# Designing a minibinder against ribosomal protein uS8

The target is the bacterial small ribosomal subunit protein uS8.

Target sequence: MSRTDPIADFITVLRNGVRAGRTEVTFPHSRMNESIARLLGREGFIERVEVTNQPGKRRFRRKWLRVHLRYFDELRRDSPLSHIGRVSKPGLRVYRGHKELPPVRGGSGVRIVSTSQGVITDIEARRRGIGGEVLVEVW

Starting binder sequence: QEEEERDGSKIKESEKDGEYSLEVEMPEDLAEKLLEEHPEFFVFEDGKVRLKQVEDPDPPHYFRKAMFAVMGLLARQ

A model of the two together, with the target as the first chain:
Amino acid sequence: MSRTDPIADFITVLRNGVRAGRTEVTFPHSRMNESIARLLGREGFIERVEVTNQPGKRRFRRKWLRVHLRYFDELRRDSPLSHIGRVSKPGLRVYRGHKELPPVRGGSGVRIVSTSQGVITDIEARRRGIGGEVLVEVW
Amino acid sequence: QEEEERDGSKIKESEKDGEYSLEVEMPEDLAEKLLEEHPEFFVFEDGKVRLKQVEDPDPPHYFRKAMFAVMGLLARQ
Repeated sequence: MSRTDPIADFITVLRNGVRAGRTEVTFPHSRMNESIARLLGREGFIERVEVTNQPGKRRFRRKWLRVHLRYFDELRRDSPLSHIGRVSKPGLRVYRGHKELPPVRGGSGVRIVSTSQGVITDIEARRRGIGGEVLVEVW
Repeated sequence: QEEEERDGSKIKESEKDGEYSLEVEMPEDLAEKLLEEHPEFFVFEDGKVRLKQVEDPDPPHYFRKAMFAVMGLLARQ
């Protein structure tokens, strides 16, 4: 829906979906949120993300993200996505150099960083020797 | 370094200079099951299940898949 922070809204939808045991959630498309979701999939926190057109809206056609959530069990009680939080916000941006990105949760978590070379994990940012805006953290 | 305890099991995880470690103290029957289900990730050393040290092209991803294997096993118990 948004408002002033579509990234915050997106990750809230992800968090609520996992807490409710849903198999998938949807959210309006943006390139930034698509990049975040594809990284979450690559790192194993969600199953995958797809970009789809939503049928039935003849006046305003728009793309949607469909996120397939991941769980450890058939009853969808436990997910690898334990926590996802907004770090940099429109009212208070957070930028970090590569040496200011210590491991999250002993290495099991990640930060998603927007850099001059694209949207990447903090692990990759450290490896490349570059920093950027810390968008979200996940574990 | 992080420690987590779940159902009588303790998980210690860390990253230092791009080297990942994972050590799991768990009941013997669970350790056997983990080693049987995921020999690609784990070995048994010093009475504990430890992350197998292999040359993987993407070490953080390898580590995370191993962590999720442990968490998945524990969630099914």

All structures and binding effects described here are computed predictions, not measurements.

## The binder's first strand and second helix

Applied to the starting binder, E2Q, Y20W and F63I together are predicted to be detrimental to binding. Originally, binder Glu2 lies against target Arg105 and Gly106, binder Tyr20 grazes target Gly107 and Ile123, and binder Phe63 covers target Gly107 and Ser108. The variant cannot be placed reliably, so the cause is unclear. The start remains the parent sequence, the one to which edits are applied.

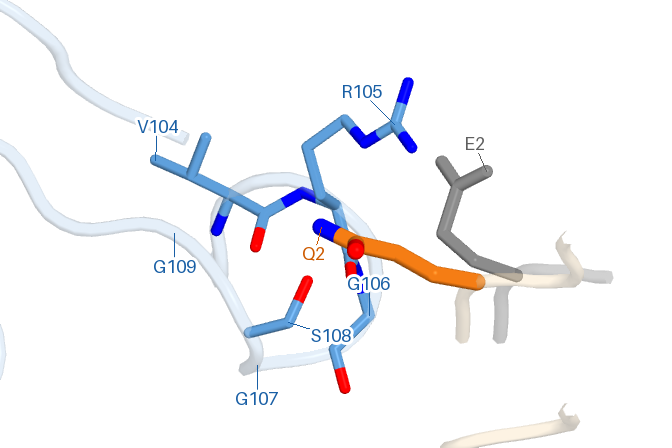
E2Q laid onto the parent's pose near target Val104 to Gly109, with the old side chain gray, the new one orange and the target blue. These views use one predicted model apiece and draw its polar contacts as dashes; the description keeps to bonds found in a majority of the models.

The E2F variant's predicted grip is far tighter than before. On the binder's first strand, Phe2 rests against target Arg105, plausibly because a flat ring suits arginine's broad side chain. Binder Glu13 also gains contact with that arginine and a hydrogen bond to the target's Ser108 backbone, while binder His61 gains one to target Glu43. E2F joins the parent sequence.

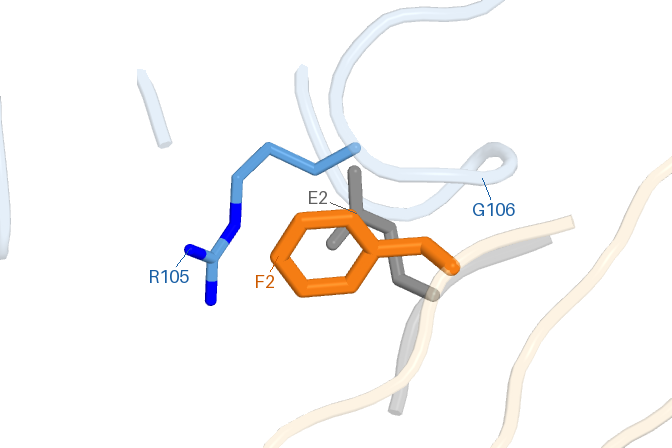
E2F beside target Arg105 and Gly106.

P60I seems to hurt predicted binding greatly and is dropped. In the binder's second helix, either side chain meets target Ile123, but with isoleucine, binder Glu13 loses contact with target Arg105. The bulkier, branched residue may shift how the binder sits.

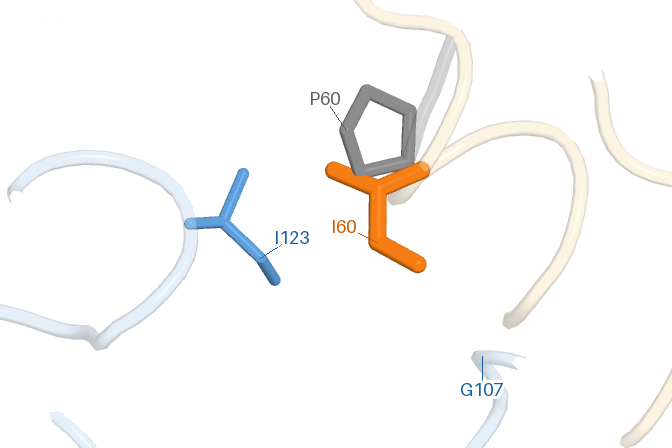
P60I beside target Gly107 and Ile123.

F63Y is predicted to be strongly detrimental and is discarded. The ring still covers target Gly107 and Ser108, but binder Glu13 and Glu15 lose hydrogen bonds to the backbone of that loop. The added hydroxyl may be hard to accommodate so close to the target's main chain.

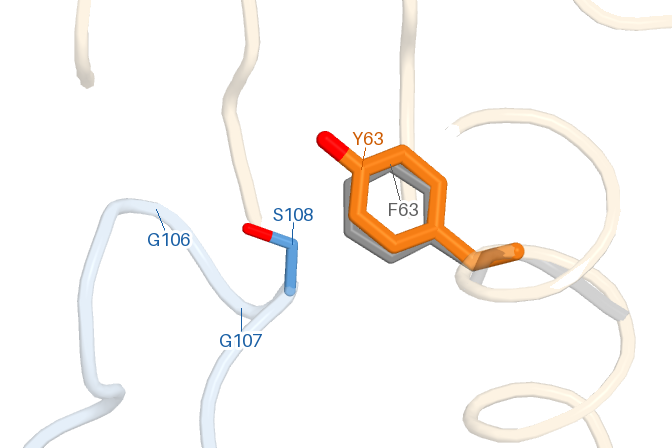
F63Y beside target Gly106, Gly107 and Ser108.

## The helix face and the neighbouring strands

With H61I, F63L and F68Y, the modelled grip is far looser, and the parent stays. These edits remove binder His61's hydrogen bond to target Glu43, take away the ring over target Gly107, and add a hydroxyl where binder Phe68 nestles among target Gly44, Phe45, Phe72 and Pro80. That largely nonpolar patch may disfavor a hydroxyl, but no dependable complex emerges to show it.

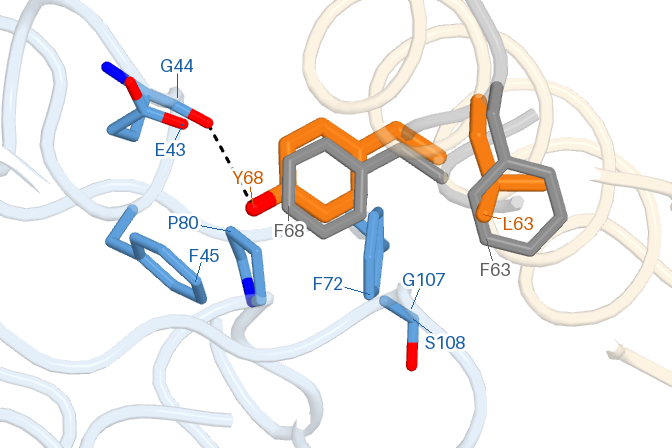
F68Y and F63L with target Phe45, Phe72, Pro80, Gly107 and Ser108.

E15L, P60L and G72I together seem to hurt predicted binding badly and are not kept. In the parent, binder Glu15 touches target Pro103, binder Pro60 meets target Ile123, and binder Gly72 skims target Phe72. Extra bulk at position 60 is again a suspect, although the variant's placement is too uncertain to assign blame.

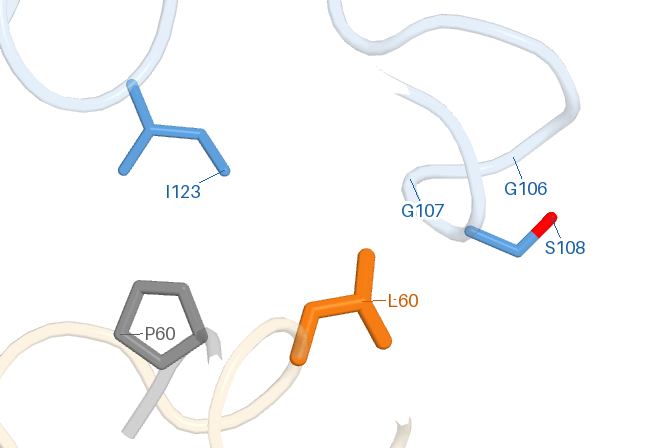
P60L near target Gly106 to Ser108 and Ile123.

Applied together, E13L, R64N and G72Y are predicted to be highly detrimental, leaving the parent unchanged. Leucine cannot make binder Glu13's side-chain hydrogen bonds to target Ser108, and neutral asparagine cannot replace binder Arg64's salt bridge to target Glu43. These losses are plausible causes, though the variant has no trustworthy pose.

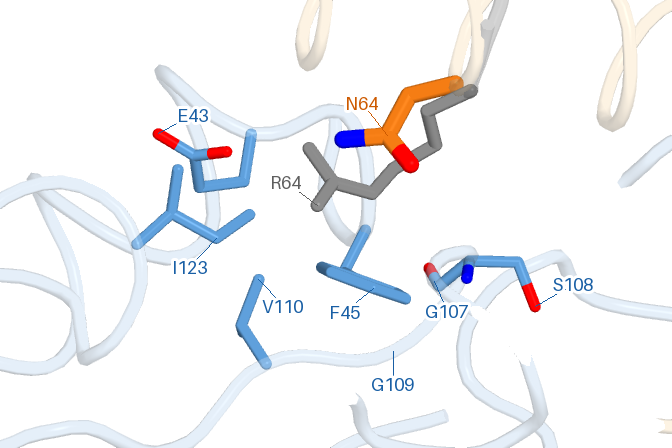
R64N laid onto the parent's pose near target Glu43, Phe45 and Ser108.

The F2Y, E4D and A75S variant's predicted grip is looser, so it is set aside. Binder Tyr2 adds a hydrogen bond to target Arg105, and binder Ser75 trades contact with target Phe72 for hydrogen bonds to target Arg77 and Asp78. However, shortening binder Glu4 breaks its salt bridge to target Arg105. New hydrogen bonds need not repay such losses, since polar groups already bond well with water.

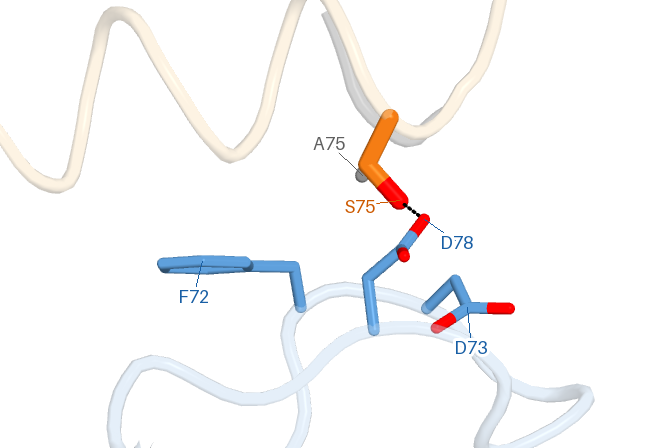
A75S beside target Phe72, Asp73 and Asp78.

## Around target Glu43 and Phe45

H61Y with F68L seems to hurt computed binding severely, and neither is retained. Tyrosine replaces the histidine bonded to target Glu43, while leucine offers less surface than binder Phe68 to target Phe45, Phe72 and Pro80. The patch may prefer phenylalanine, but the prediction settles on no clear arrangement.

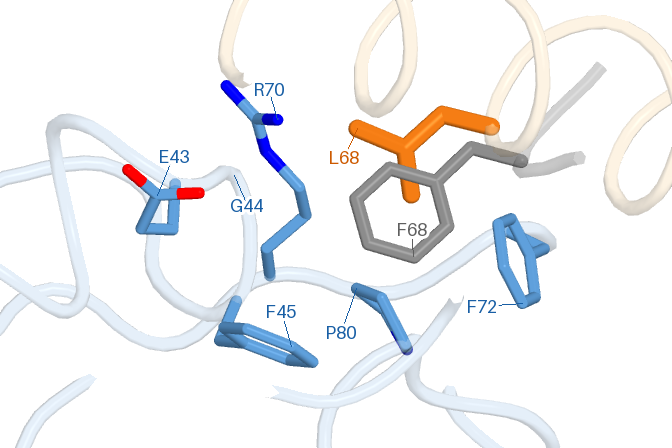
F68L among target Gly44, Phe45, Phe72 and Pro80.

Applied to this binder, H61L, F63M and M67K are predicted to be beneficial. Binder Leu61 still touches target Glu43, without histidine's hydrogen bond. Binder Met63 covers target Gly107 and Ser108, where its flexibility may help. Binder Lys67 hydrogen-bonds to that serine, which methionine only brushed, despite lying near the positive target Arg105. No edit can be credited alone, and all three enter the parent sequence.

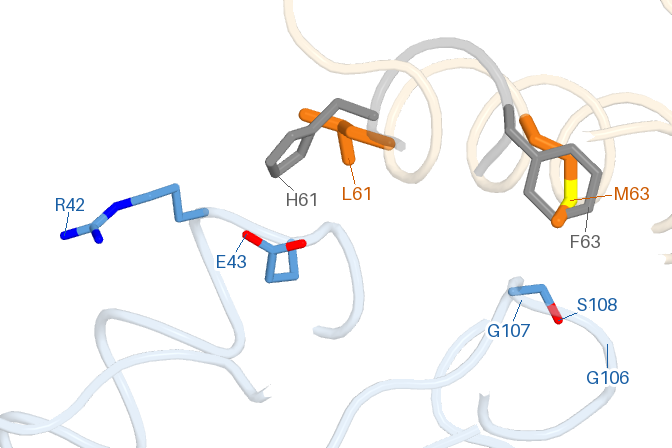
F63M and H61L with target Arg42, Glu43 and Gly106 to Ser108.

## Along the target's Arg105 loop

With E4R, E13D and L61R, the expected grip is far looser, and the edits are dropped. Binder Arg61 gains a salt bridge to target Glu43, but binder position 4 loses its own to target Arg105, and binder Phe2 leaves that arginine too. The binder's shorter Asp13 scarcely reaches target Ser108. Losses along the strands apparently outweigh the helix's new charge pair.

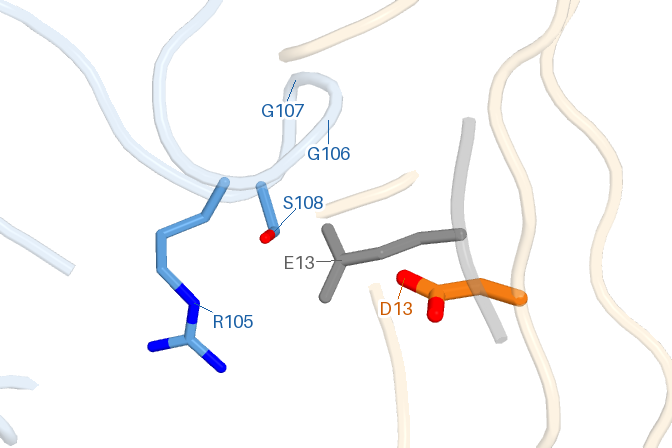
E13D beside target Arg105 to Ser108.

F2Y, E13D and E15K seem to hurt predicted binding greatly, so the parent stands. Binder Asp13 keeps a hydrogen bond to target Ser108 but gives up glutamate's contact with target Arg105 and Gly106. Binder Lys15 still meets target Pro103 but brings positive charge near target Arg126. Shorter reach and repulsion may both contribute.

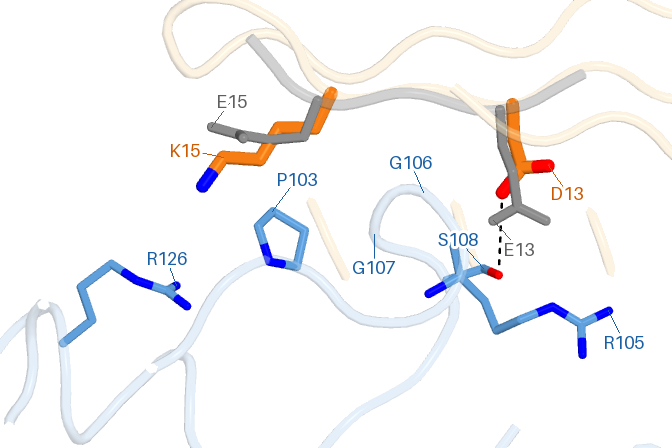
E13D and E15K with target Pro103, Arg105 to Ser108 and Arg126.

Together, F2S, R6Q and R64H are predicted to be very detrimental and are not adopted. Binder Arg6 has no consistent partner in the parent. The likelier causes are losing the ring against target Arg105 and the arginine spanning target Glu43 and Ser108, although the new contacts cannot be modelled reliably.

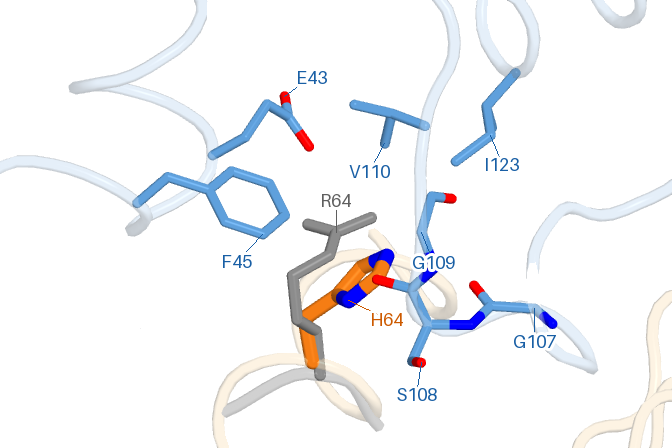
R64H laid onto the parent's pose near target Glu43, Phe45 and Ser108.

The E13Y and R64H variant's computed grip is looser, and the parent is kept. Binder His64 hydrogen-bonds to target Glu43 and Gly107 but lacks arginine's salt bridge and its contact with target Phe45. Binder Tyr13 leans on target Gly106 and Ser108 without glutamate's hydrogen bonds. Either change could explain the decline.

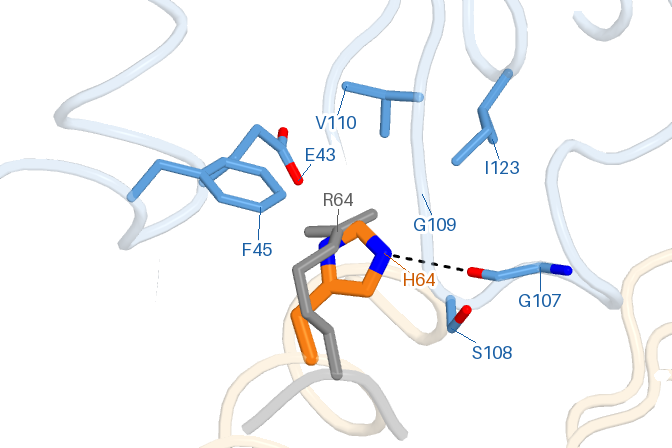
R64H beside target Glu43, Phe45, Gly107 and Ser108.

E13T with P60A seems to help predicted binding. Binder Thr13 exchanges the hydrogen bonds to target Ser108 for one to the target's Arg105 backbone. Binder Ala60 preserves contact with target Ile123 using a small, helix-friendly side chain, and binder Lys67 now also nestles against target Ser108. Their separate contributions are unknown, and both edits pass into the parent sequence.

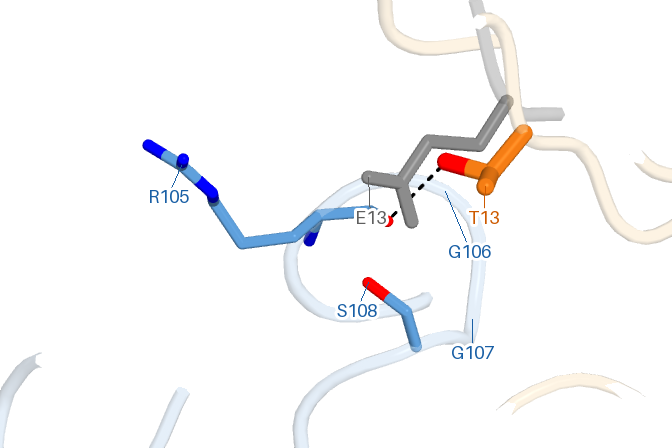
E13T beside target Arg105 to Ser108.

Applied to this parent, F2Y and S14Q are predicted to be about neutral and are not carried forward. Binder Tyr2 adds a hydrogen bond to target Arg105 while binder Glu4 loses its salt bridge there, perhaps an even trade. Binder position 14 bonds to target Gly106 through its backbone, as either serine or glutamine.

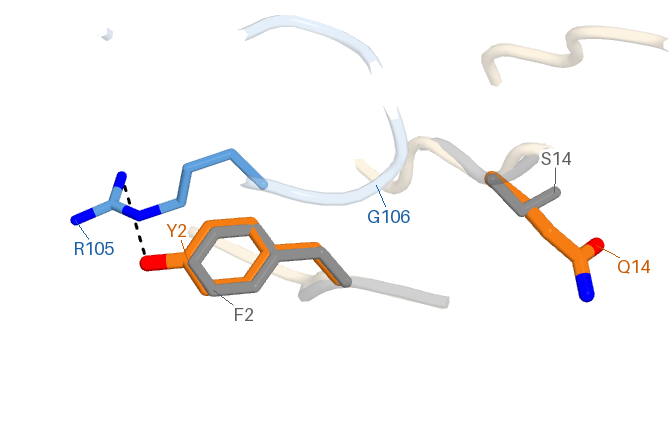
F2Y and S14Q beside target Arg105 and Gly106.

## Beside target Phe72

The G72I variant's predicted grip is essentially no tighter or looser, so glycine stays. Binder Ile72 rests on target Phe72, which glycine hardly reached, while binder Ala75 switches from target Asp78 to that same ring. Contacts seem to be redistributed without net benefit.

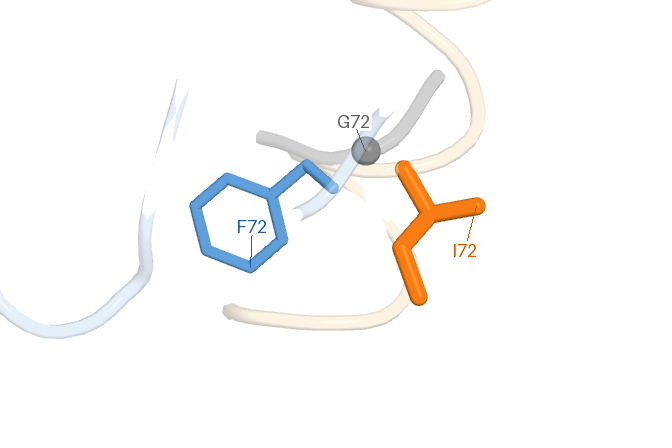
G72I beside target Phe72.

## The whole interface

The best design carries E2F, E13T, P60A, H61L, F63M and M67K. It is predicted to bind far better than the start, with a confidently modelled interface.

Final binder sequence: QFEEERDGSKIKTSEKDGEYSLEVEMPEDLAEKLLEEHPEFFVFEDGKVRLKQVEDPDPALYMRKAKFAVMGLLARQ

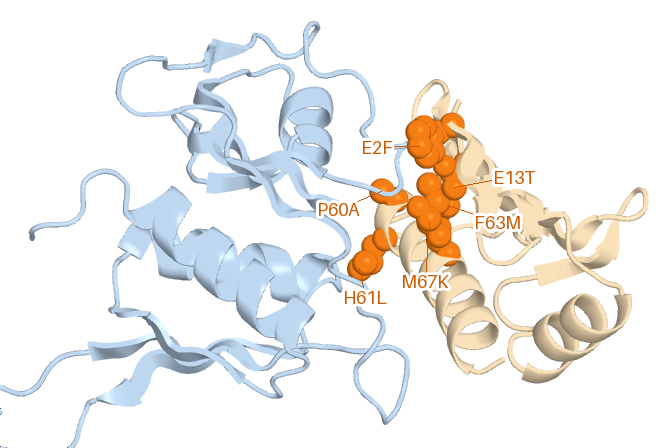
The final complex, with the target pale blue, the binder pale orange and side chains that differ from the start as orange spheres.

On the binder's strands, the predictions favor an aromatic ring at position 2 and glutamate at 4, both facing target Arg105. Binder Thr13 and the backbone at 14 and 15 hydrogen-bond to the same target loop.

On the binder's helix, they favor a small residue at 60 against target Ile123, methionine at 63 over target Gly107 and Ser108, and arginine at 64 linking target Glu43 to Ser108. Binder Leu61 and Lys67 flank these, and binder Phe68 fills the target's aromatic patch. Most of these preferences are inferred from combined edits.

The clearest things to avoid are isoleucine at binder position 60 and tyrosine at 63, each predicted to be very harmful alone. More tentatively, the predictions disfavor aspartate at 4 or 13, positive charge at 4 or 15, and replacing binder Arg64 or Phe68.